Mutating an antibody Fv against a heavy-metal-associated domain

The target is a heavy-metal-associated domain-containing protein from Gemmatimonadota, possibly one domain of it: METARLKIGGMTCGHCVETVEKVLQNQGGVRNATVHLDSGAADVEYDAGSIAPEQLIAAVEAEGYTAAIGGNSAGGAR

The starting antibody Fv is: VH: EVQLQQSGAELVKAGASVKLSCPASGLTDTFDSTHWVKQRPEQGLEWIGRIDPETGKTKFDPKFQGKATITADTSSNTAYLQLSSLTSEDTAVYYCARQHGNGLHYWGQGTTLTVSS VL: DIQMTQSSSSFSVSLGDRVTITCKATEDIKGYLAWYQQKPGSAPRLLISGASKLQTGVPSRFSGSGSGKDYTLSITSLQTEDVATYYCQQLFGEPQTFGGGTKLEIK

Predicted structure:
């Protein structure tokens, strides 16, 4: 299992957070996705043999948000 | 530091349209949405809507559908609020604000709009 | 649409009081709640985000709490500069509605 941190643009509300969490959690190979409105980011635990971070980005973008791999590292602690 | 310098006061006759501006400076994060908020004299705050600068996507309170249009110019980091078919009910202070995380962290000073008959 | 109700439009208060302002939502907003302070002639100022997270530069006598539909803003040992109007705002759904405001007035 690996962890990716995605910077997500366009999230303004709790409904946005729930939408992004659901779309990430529904990807095959994702164990967990936690989305934080405060930081505009998602922490995704995934099986690298099953899915690549670029596919996670594509799934979020399909819902009308922007996404990129976090610049300073995945897995910022709570 | 992020600063929102709203355009100056407007006096406009009923039936006309007006376009208010909200240029931003000091931005370090271009993902933040810009919101517009109305406050009539001695009244509370009313959320009008917001725009996401990266996608251009907007959302409005239904009571402002058809009244308000929100646009942005990313090259100048400026958001705009256009109000059409002005009536006395549109007389208010209009604030722009930028959302940072879980709140409207940065506010402009407000633009006073007065609609005359 | 989610409506936000602040039960009192004004409170008469004395310096040094503990003041509690309440805000009620028509549906569960899951802690997506902000509090703002506004003084006459000025823009609102964010005090608290996420129901309980105190913003930088806001005095520690301010605190927020609540969950579900019911939220409170508390001010301990009220100071002169705390005389203002206070608004809640929900950020769970759009439109991101405000409460009607609660004005603090000195007795």
């Amino acid at each position: 299992m690996e962890t990716a941190r995605l910077k997500i643009g366009g999230m303004t509300c709790g409904h946005c957070v729930e939408t992004v969490e659901k779309v990430l959690q529904n990807q095959g190979g994702v164990r967990n996705a936690t989305v934080h409105l405060d930081s505009g980011a998602a922490d995704v635990e995934y099986d690298a043999g099953s899915i690549a971070p670029e596919q996670l980005i594509a799934a979020v973008e399909a819902e009308g948000y922007t996404a990129a791999i976090g610049g300073n590292s995945a897995g910022g602690a709570r | 530091e992020v600063q929102l310098q709203q355009s100056g006061a407007e006096l406009v006759k009923a039936g006309a349209s007006v376009k208010l501006s909200c240029p931003a400076s000091g931005l370090t994060d271009t993902f933040d949405s810009t919101h517009w908020v109305k406050q009539r004299p001695e009244q509370g705050l009313e959320w009008i809507g917001r725009i996401d600068p990266e996608t251009g996507k907007t959302k409005f309170d239904p009571k402002f559908q058809g009244k308000a249009t929100i646009t942005a110019d990313t090259s100048s980091n400026t958001a705009y609020l256009q109000l059409s078919s002005l009536t006395s009910e549109d007389t208010a202070v209009y604030y722009c604000a930028r959302q940072h995380g879980n709140g409207l962290h940065y506010w402009g000073q407000g633009t006073t709009l007065t609609v005359s008959s | 649409d989610i409506q936000m109700t602040q039960s009192s439009s004004s409170f008469s208060v004395s310096l040094g009081d503990r003041v509690t302002i309440t805000c009620k939502a028509t549906e569960d907003i899951k802690g997506y709640l902000a509090w703002y302070q506004q003084k006459p002639g000025s823009a609102p100022r964010l005090l608290i985000s996420g129901a309980s997270k105190l913003q930088t530069g806001v005095p520690s006598r301010f605190s927020g709490s609540g969950s579900g539909k019911d939220y409170t803003l508390s001010i301990t040992s009220l100071q002169t500069e705390d005389v203002a109007t206070y608004y809640c705002q929900q950020l769970f759904g759009e439109p991101q509605t405000f409460g009607g405001g609660t004005k603090l007035e000195i007795k």

The site centres on the target's loop residues G10, T12 and C13 and the helix that follows, with G14, H15, V17 and E18. Beside them lie strand residues K7, I8, G9 and T66 and loop residues L37, D38, G64 and Y65. Antibody residues always carry VH or VL here and are numbered sequentially along each chain; residues without a chain label are the target's.

At the start, VH D29 forms a salt bridge with K7, VH F31 rests on K7 and G9, and VL K30 pairs with E18. VH Q99, VL E94 and VL Q96 hydrogen-bond to T12, while the backbone of CDR-L3 bonds to that of G14 and H15.

All structures and binding outcomes here come from computation, and none has been measured. Each step mutates the reference, meaning the best design so far, and is compared with it.

Step 1 makes VH N102E in CDR-H3, where the asparagine lies against L37 and D38. The mutation is expected to enhance affinity and enters the reference. The glutamate keeps both contacts but puts a negative charge near D38, which would normally be unfavourable, so the contacts do not explain the gain.

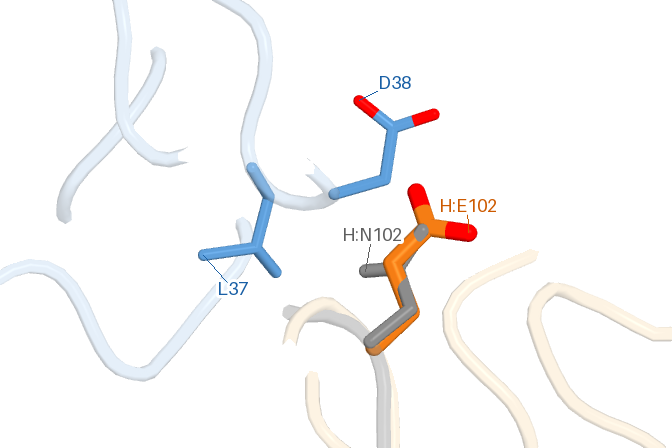
VH N102E beside L37 and D38, with the old side chain gray, the new one orange and target residues blue. Each close-up shows one of several predicted models, with close polar atoms joined by dashes; the text counts only contacts that most of the models share.

Step 2 combines VH G101E with VL Y32P. The CDR-H3 glycine only grazes L37 and D38, while the CDR-L1 tyrosine packs against G14 and L37. The variant comes out far behind in the prediction and is dropped. The model cannot place it confidently on the target. Proline removes an aromatic surface and constrains the loop, and glutamate adds bulk and charge near D38; either could be responsible.

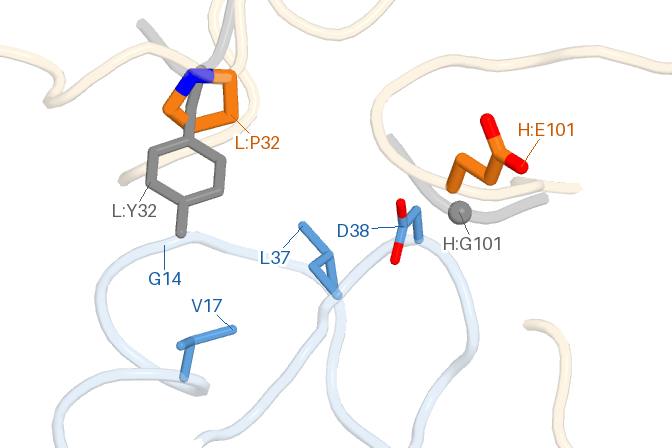
VH G101E and VL Y32P, laid onto the earlier pose, with G14, V17, L37 and D38.

Step 3 introduces VH S33A and VH E54A. The CDR-H1 serine brushes T12, and the CDR-H2 glutamate, hydrogen-bonded to T66 at the start, now hardly reaches it. This pair is more likely to bind, by the model, and becomes the reference. VH A33 still just brushes T12, while VH A54 settles against G9. A methyl group may suit this exposed stretch of strand better than an underused charge, though the two mutations share the credit.

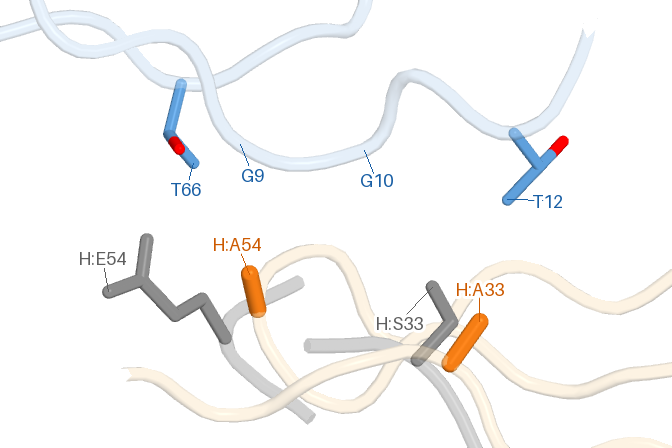
VH S33A and VH E54A near G9, G10, T12 and T66.

Step 4 exchanges two aromatics, with VL Y32F and VL F92W. The tyrosine covers G14 and L37; the CDR-L3 phenylalanine packs on G14, H15 and E18 and makes backbone hydrogen bonds to the first two. Together the mutations are expected to reduce affinity sharply, and neither is kept. No reliable pose emerges. The missing hydroxyl or the larger indole may upset the fit around the helix.

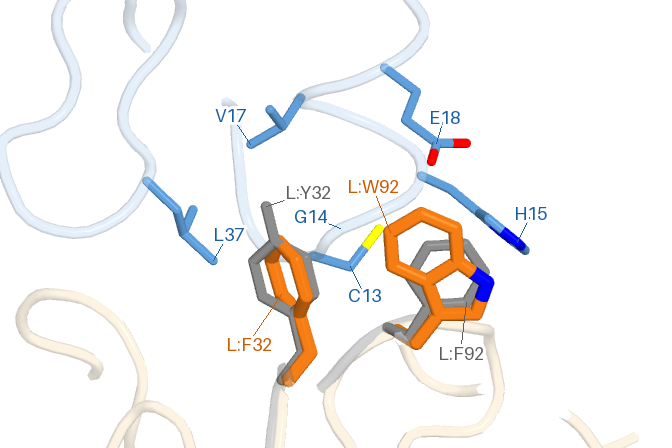
VL Y32F and VL F92W, laid onto the earlier pose, around G14, H15, E18 and L37.

Step 5 tries VH A54L, at the alanine resting on G9, and VL F92Y, at the ring lying on G14, H15 and E18. The prediction is about level, so the reference stands. The tyrosine keeps the old contacts and adds a hydrogen bond to E18, whereas the leucine leaves G9 and only skims T66. A gain and a loss may cancel, or both may be negligible.

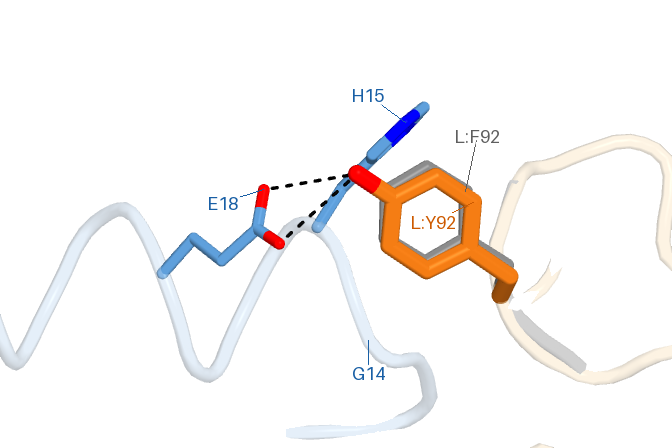
VL F92Y with G14, H15 and E18.

Step 6 is VH H100D, at a CDR-H3 histidine with no lasting target contact. Predicted affinity is essentially unchanged, and the histidine stays. The aspartate finds no partner either, which probably explains why the new charge matters so little.

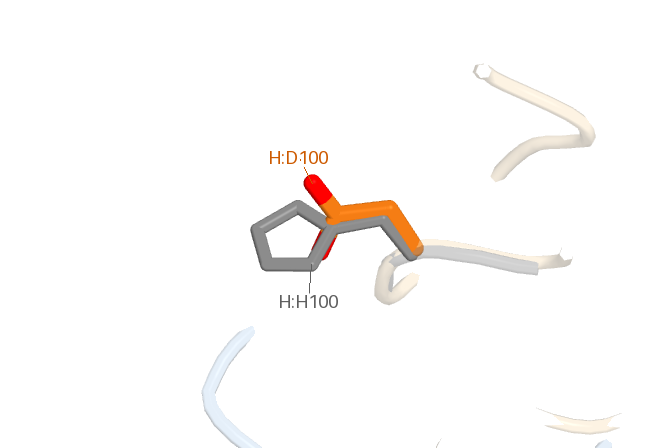
VH H100D, with no target residue close enough to be drawn.

Step 7 pairs VH T30D with VL F92K. The CDR-H1 threonine has no consistent contact, and the phenylalanine bonds through its backbone to G14 and H15 while packing on them and E18. The variant comes out ahead in the prediction, and both mutations are carried forward. VL K92 keeps the backbone bonds and the packing on G14, and trades the other packing for a salt bridge with E18. That charge pair is the likeliest reason, although VH D30, which stays clear of the target, could contribute indirectly.

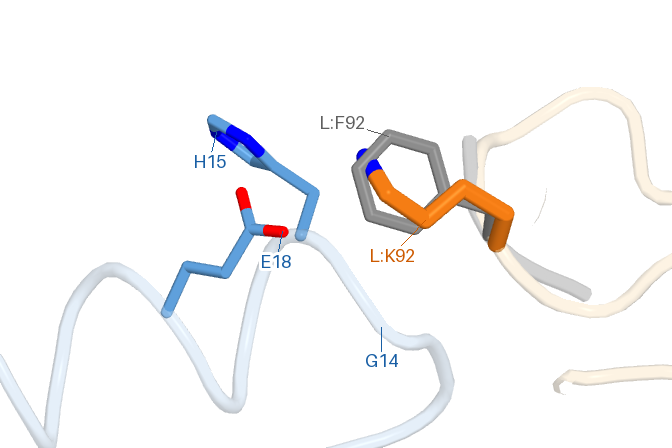
VL F92K with G14, H15 and E18.

Step 8 makes VH E102T and VL Q96H. The glutamate lies against L37 and D38, and the CDR-L3 glutamine hydrogen-bonds to the T12 backbone. By the model, the result is much less likely to bind, so it is set aside. The threonine gains hydrogen bonds to D38, and the histidine keeps the T12 bond and packs on C13. However, VL K53 loses a salt bridge with D38 and VL E94 loses its contact with C13. The new contacts may come at the cost of more valuable neighbouring ones.

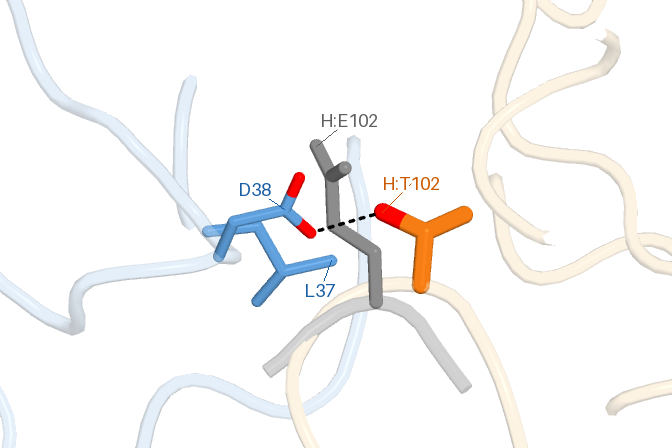
VH E102T beside L37 and D38.

Step 9 joins VH R50L, at a CDR-H2 arginine packed against T12, with VH H100D, where the histidine has no steady contact. The model sees little difference, and the reference is retained. Leucine also packs on T12, and the aspartate remains unengaged. Elsewhere, VH D52 gains a hydrogen bond to the G10 backbone and VH K57 reaches G64, with no net predicted benefit.

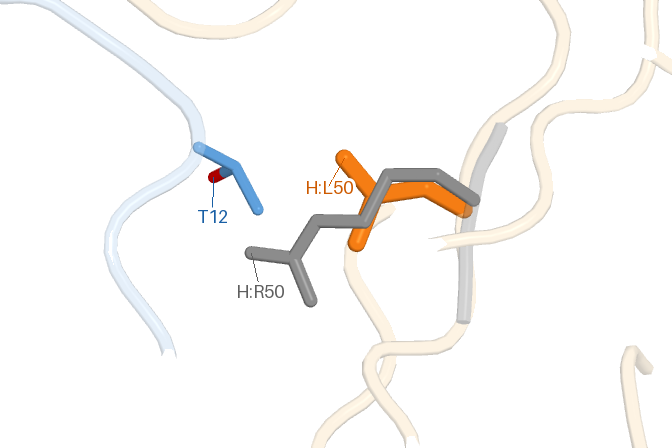
VH R50L next to T12.

Step 10 combines VH R50L with VH D32Y. The arginine rests on T12, while the CDR-H1 aspartate has no regular partner on the target. Expected affinity hardly moves, and neither mutation is adopted. Leucine maintains the T12 contact, VH K57 again meets G64, and the tyrosine just grazes R78 at the target's C-terminus, probably too lightly to matter.

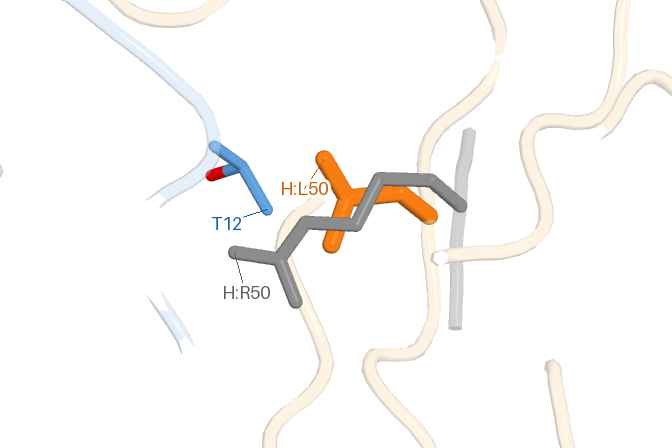
VH R50L and the target's T12.

Step 11 lengthens a CDR-H2 side chain with VH D52E, where the aspartate packs on G10. This is expected to reduce affinity, so the aspartate remains. The glutamate keeps that packing and adds a hydrogen bond to the G10 backbone, but VH A54 comes off G9 and VH F31 exchanges K7 for T66. The extra methylene seems to displace its neighbours, costing more than the bond returns.

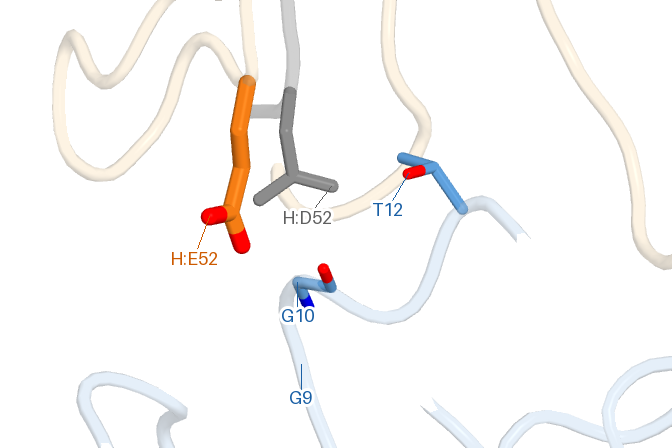
VH D52E among G9, G10 and T12.

Step 12 alters CDR-H3 with VH Q99M and VH G101A. The glutamine packs on T12 and hydrogen-bonds to its backbone, and the glycine lies at the fringe of L37 and D38. The pair falls well behind in the prediction and is discarded. Methionine preserves the packing but loses the bond, and alanine only brushes D38. Leaving a target backbone group without its partner is a plausible cost, as is restricting the loop at the glycine.

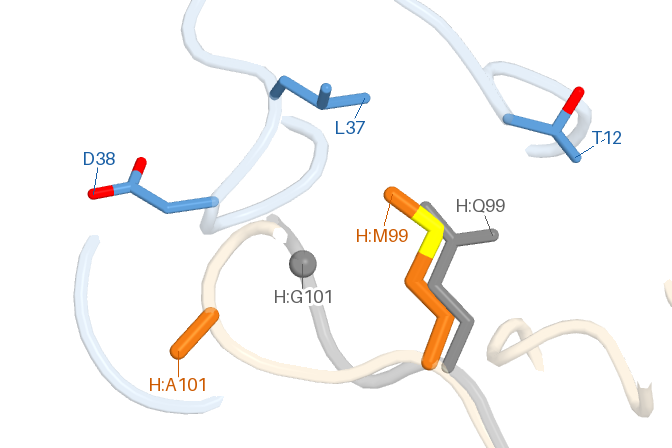
VH Q99M and VH G101A with T12, L37 and D38.

Step 13 brings together VH G101R, at the glycine skirting L37 and D38, and VL Y32F, at the tyrosine on G14 and L37. A large reduction in affinity is expected, and the reference holds. Phenylalanine keeps the tyrosine's packing, while arginine lies on D38 and S39 and bonds to the S39 backbone. Meanwhile VH R50, VH D52 and VH A54 lose their contacts with T12, G10 and G9. The long side chain may lever CDR-H2 away, though the lost hydroxyl cannot be excluded.

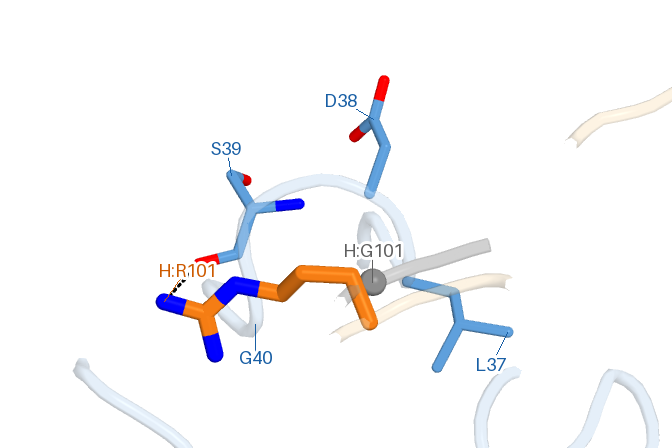
VH G101R near L37, D38, S39 and G40.

Step 14 makes VH R50L alone, replacing the arginine that packs on T12. The variant is about as likely to bind as the reference, by the model, and is not taken up. Leucine supplies the same contact, suggesting that T12 needs a surface to rest on here more than a positive charge.

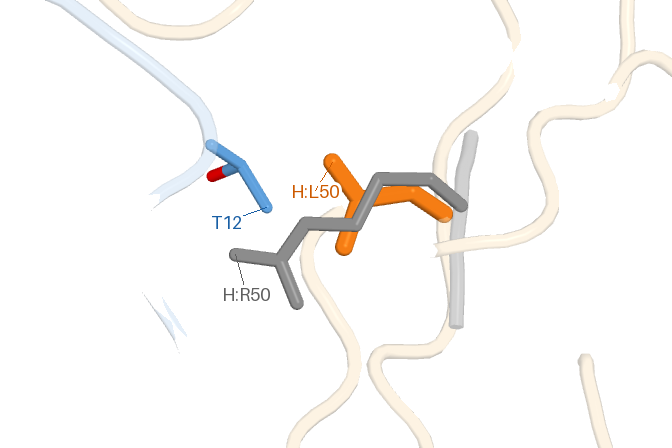
VH R50L against T12.

Step 15 applies VH D30H and VH E102M. The aspartate has no stable contact, and the glutamate packs on L37 and D38, close to the latter's like charge. The prediction puts this variant far behind, so both acids stay. Histidine makes no steady contact, methionine retains the packing without the charge, and VL K92 loses its packing on G14. These modest changes do not account for so large a drop.

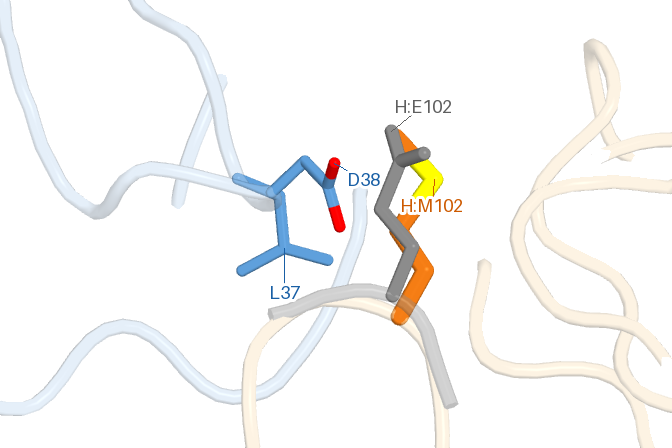
VH E102M beside L37 and D38.

Step 16 is VL G93S, at a CDR-L3 glycine in marginal contact with C13. It comes out roughly even in the prediction, leaving the reference as it is. Serine touches C13 just as lightly, so there appears to be room for a small side chain but little for it to do.

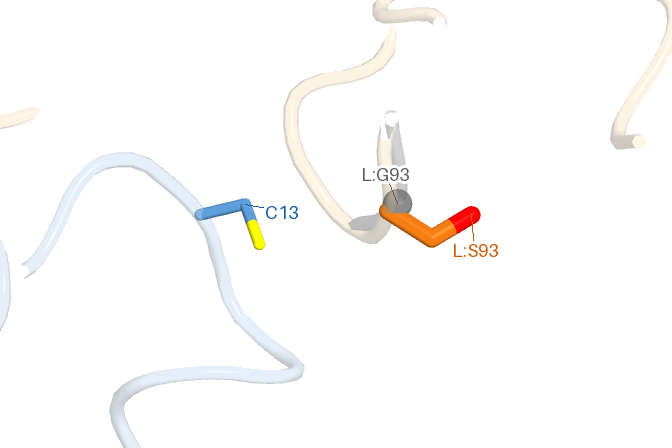
VL G93S near C13.

Step 17 combines VH D52E, at the aspartate on G10, with VL Y32S, at the tyrosine on G14 and L37. The model finds this variant far less likely to bind, and it is not kept. Its position on the target is uncertain. VH D52E alone brought a smaller predicted loss, so removing the aromatic ring probably adds to the damage.

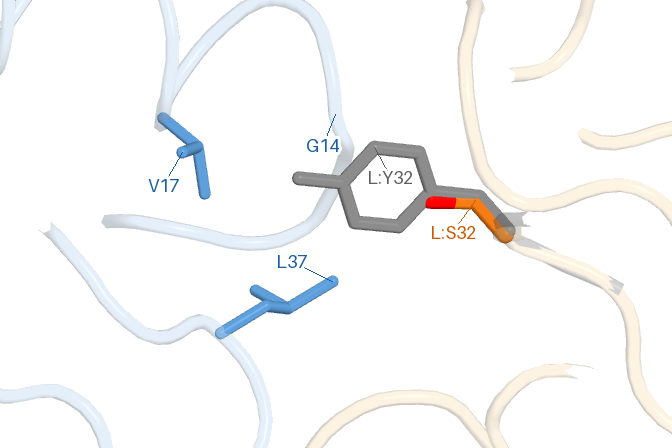
VL Y32S, laid onto the earlier pose, with G14, V17 and L37.

The best design overall is the reference from step 7, carrying VH T30D, VH S33A, VH E54A, VH N102E and VL F92K. It comes out far ahead of the start in the prediction, with a confidently modelled interface.

Its sequence is: VH: EVQLQQSGAELVKAGASVKLSCPASGLTDDFDATHWVKQRPEQGLEWIGRIDPATGKTKFDPKFQGKATITADTSSNTAYLQLSSLTSEDTAVYYCARQHGEGLHYWGQGTTLTVSS VL: DIQMTQSSSSFSVSLGDRVTITCKATEDIKGYLAWYQQKPGSAPRLLISGASKLQTGVPSRFSGSGSGKDYTLSITSLQTEDVATYYCQQLKGEPQTFGGGTKLEIK

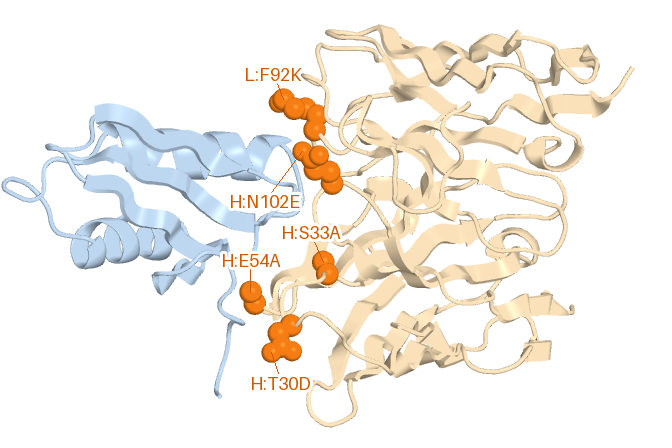
The whole final complex, with the target pale blue, the antibody pale orange and the side chains that differ from the start as orange spheres.

The predictions favor a binder that surrounds T12 with polar partners, namely VH Q99, VL E94 and VL Q96, and bonds to G14 and H15 through the backbone of VL L91 and VL K92. Lysines suit the target's acids, with VL K30 and VL K92 at E18 and VL K53 at D38. Yet glutamate is preferred to asparagine at VH 102 despite its nearness to D38, so charge matching is an incomplete guide.

The glycine-rich surface appears to want close, well-sized packing: aromatic VH F31 on K7 and G9, small VH A54 on G9, short VH D52 on G10, and VL Y32 over G14 and L37. VH 50 accepts arginine or leucine, and the mutations tried at VH 100 and VL 93 make little predicted difference.

The predictions argue against lengthening VH D52 and against replacing VH G101, VH E102 or VL Y32. Every variant that altered one of those last three falls far behind, although each carried a second mutation. They also warn against adding a hydrogen bond at the expense of the contacts around it.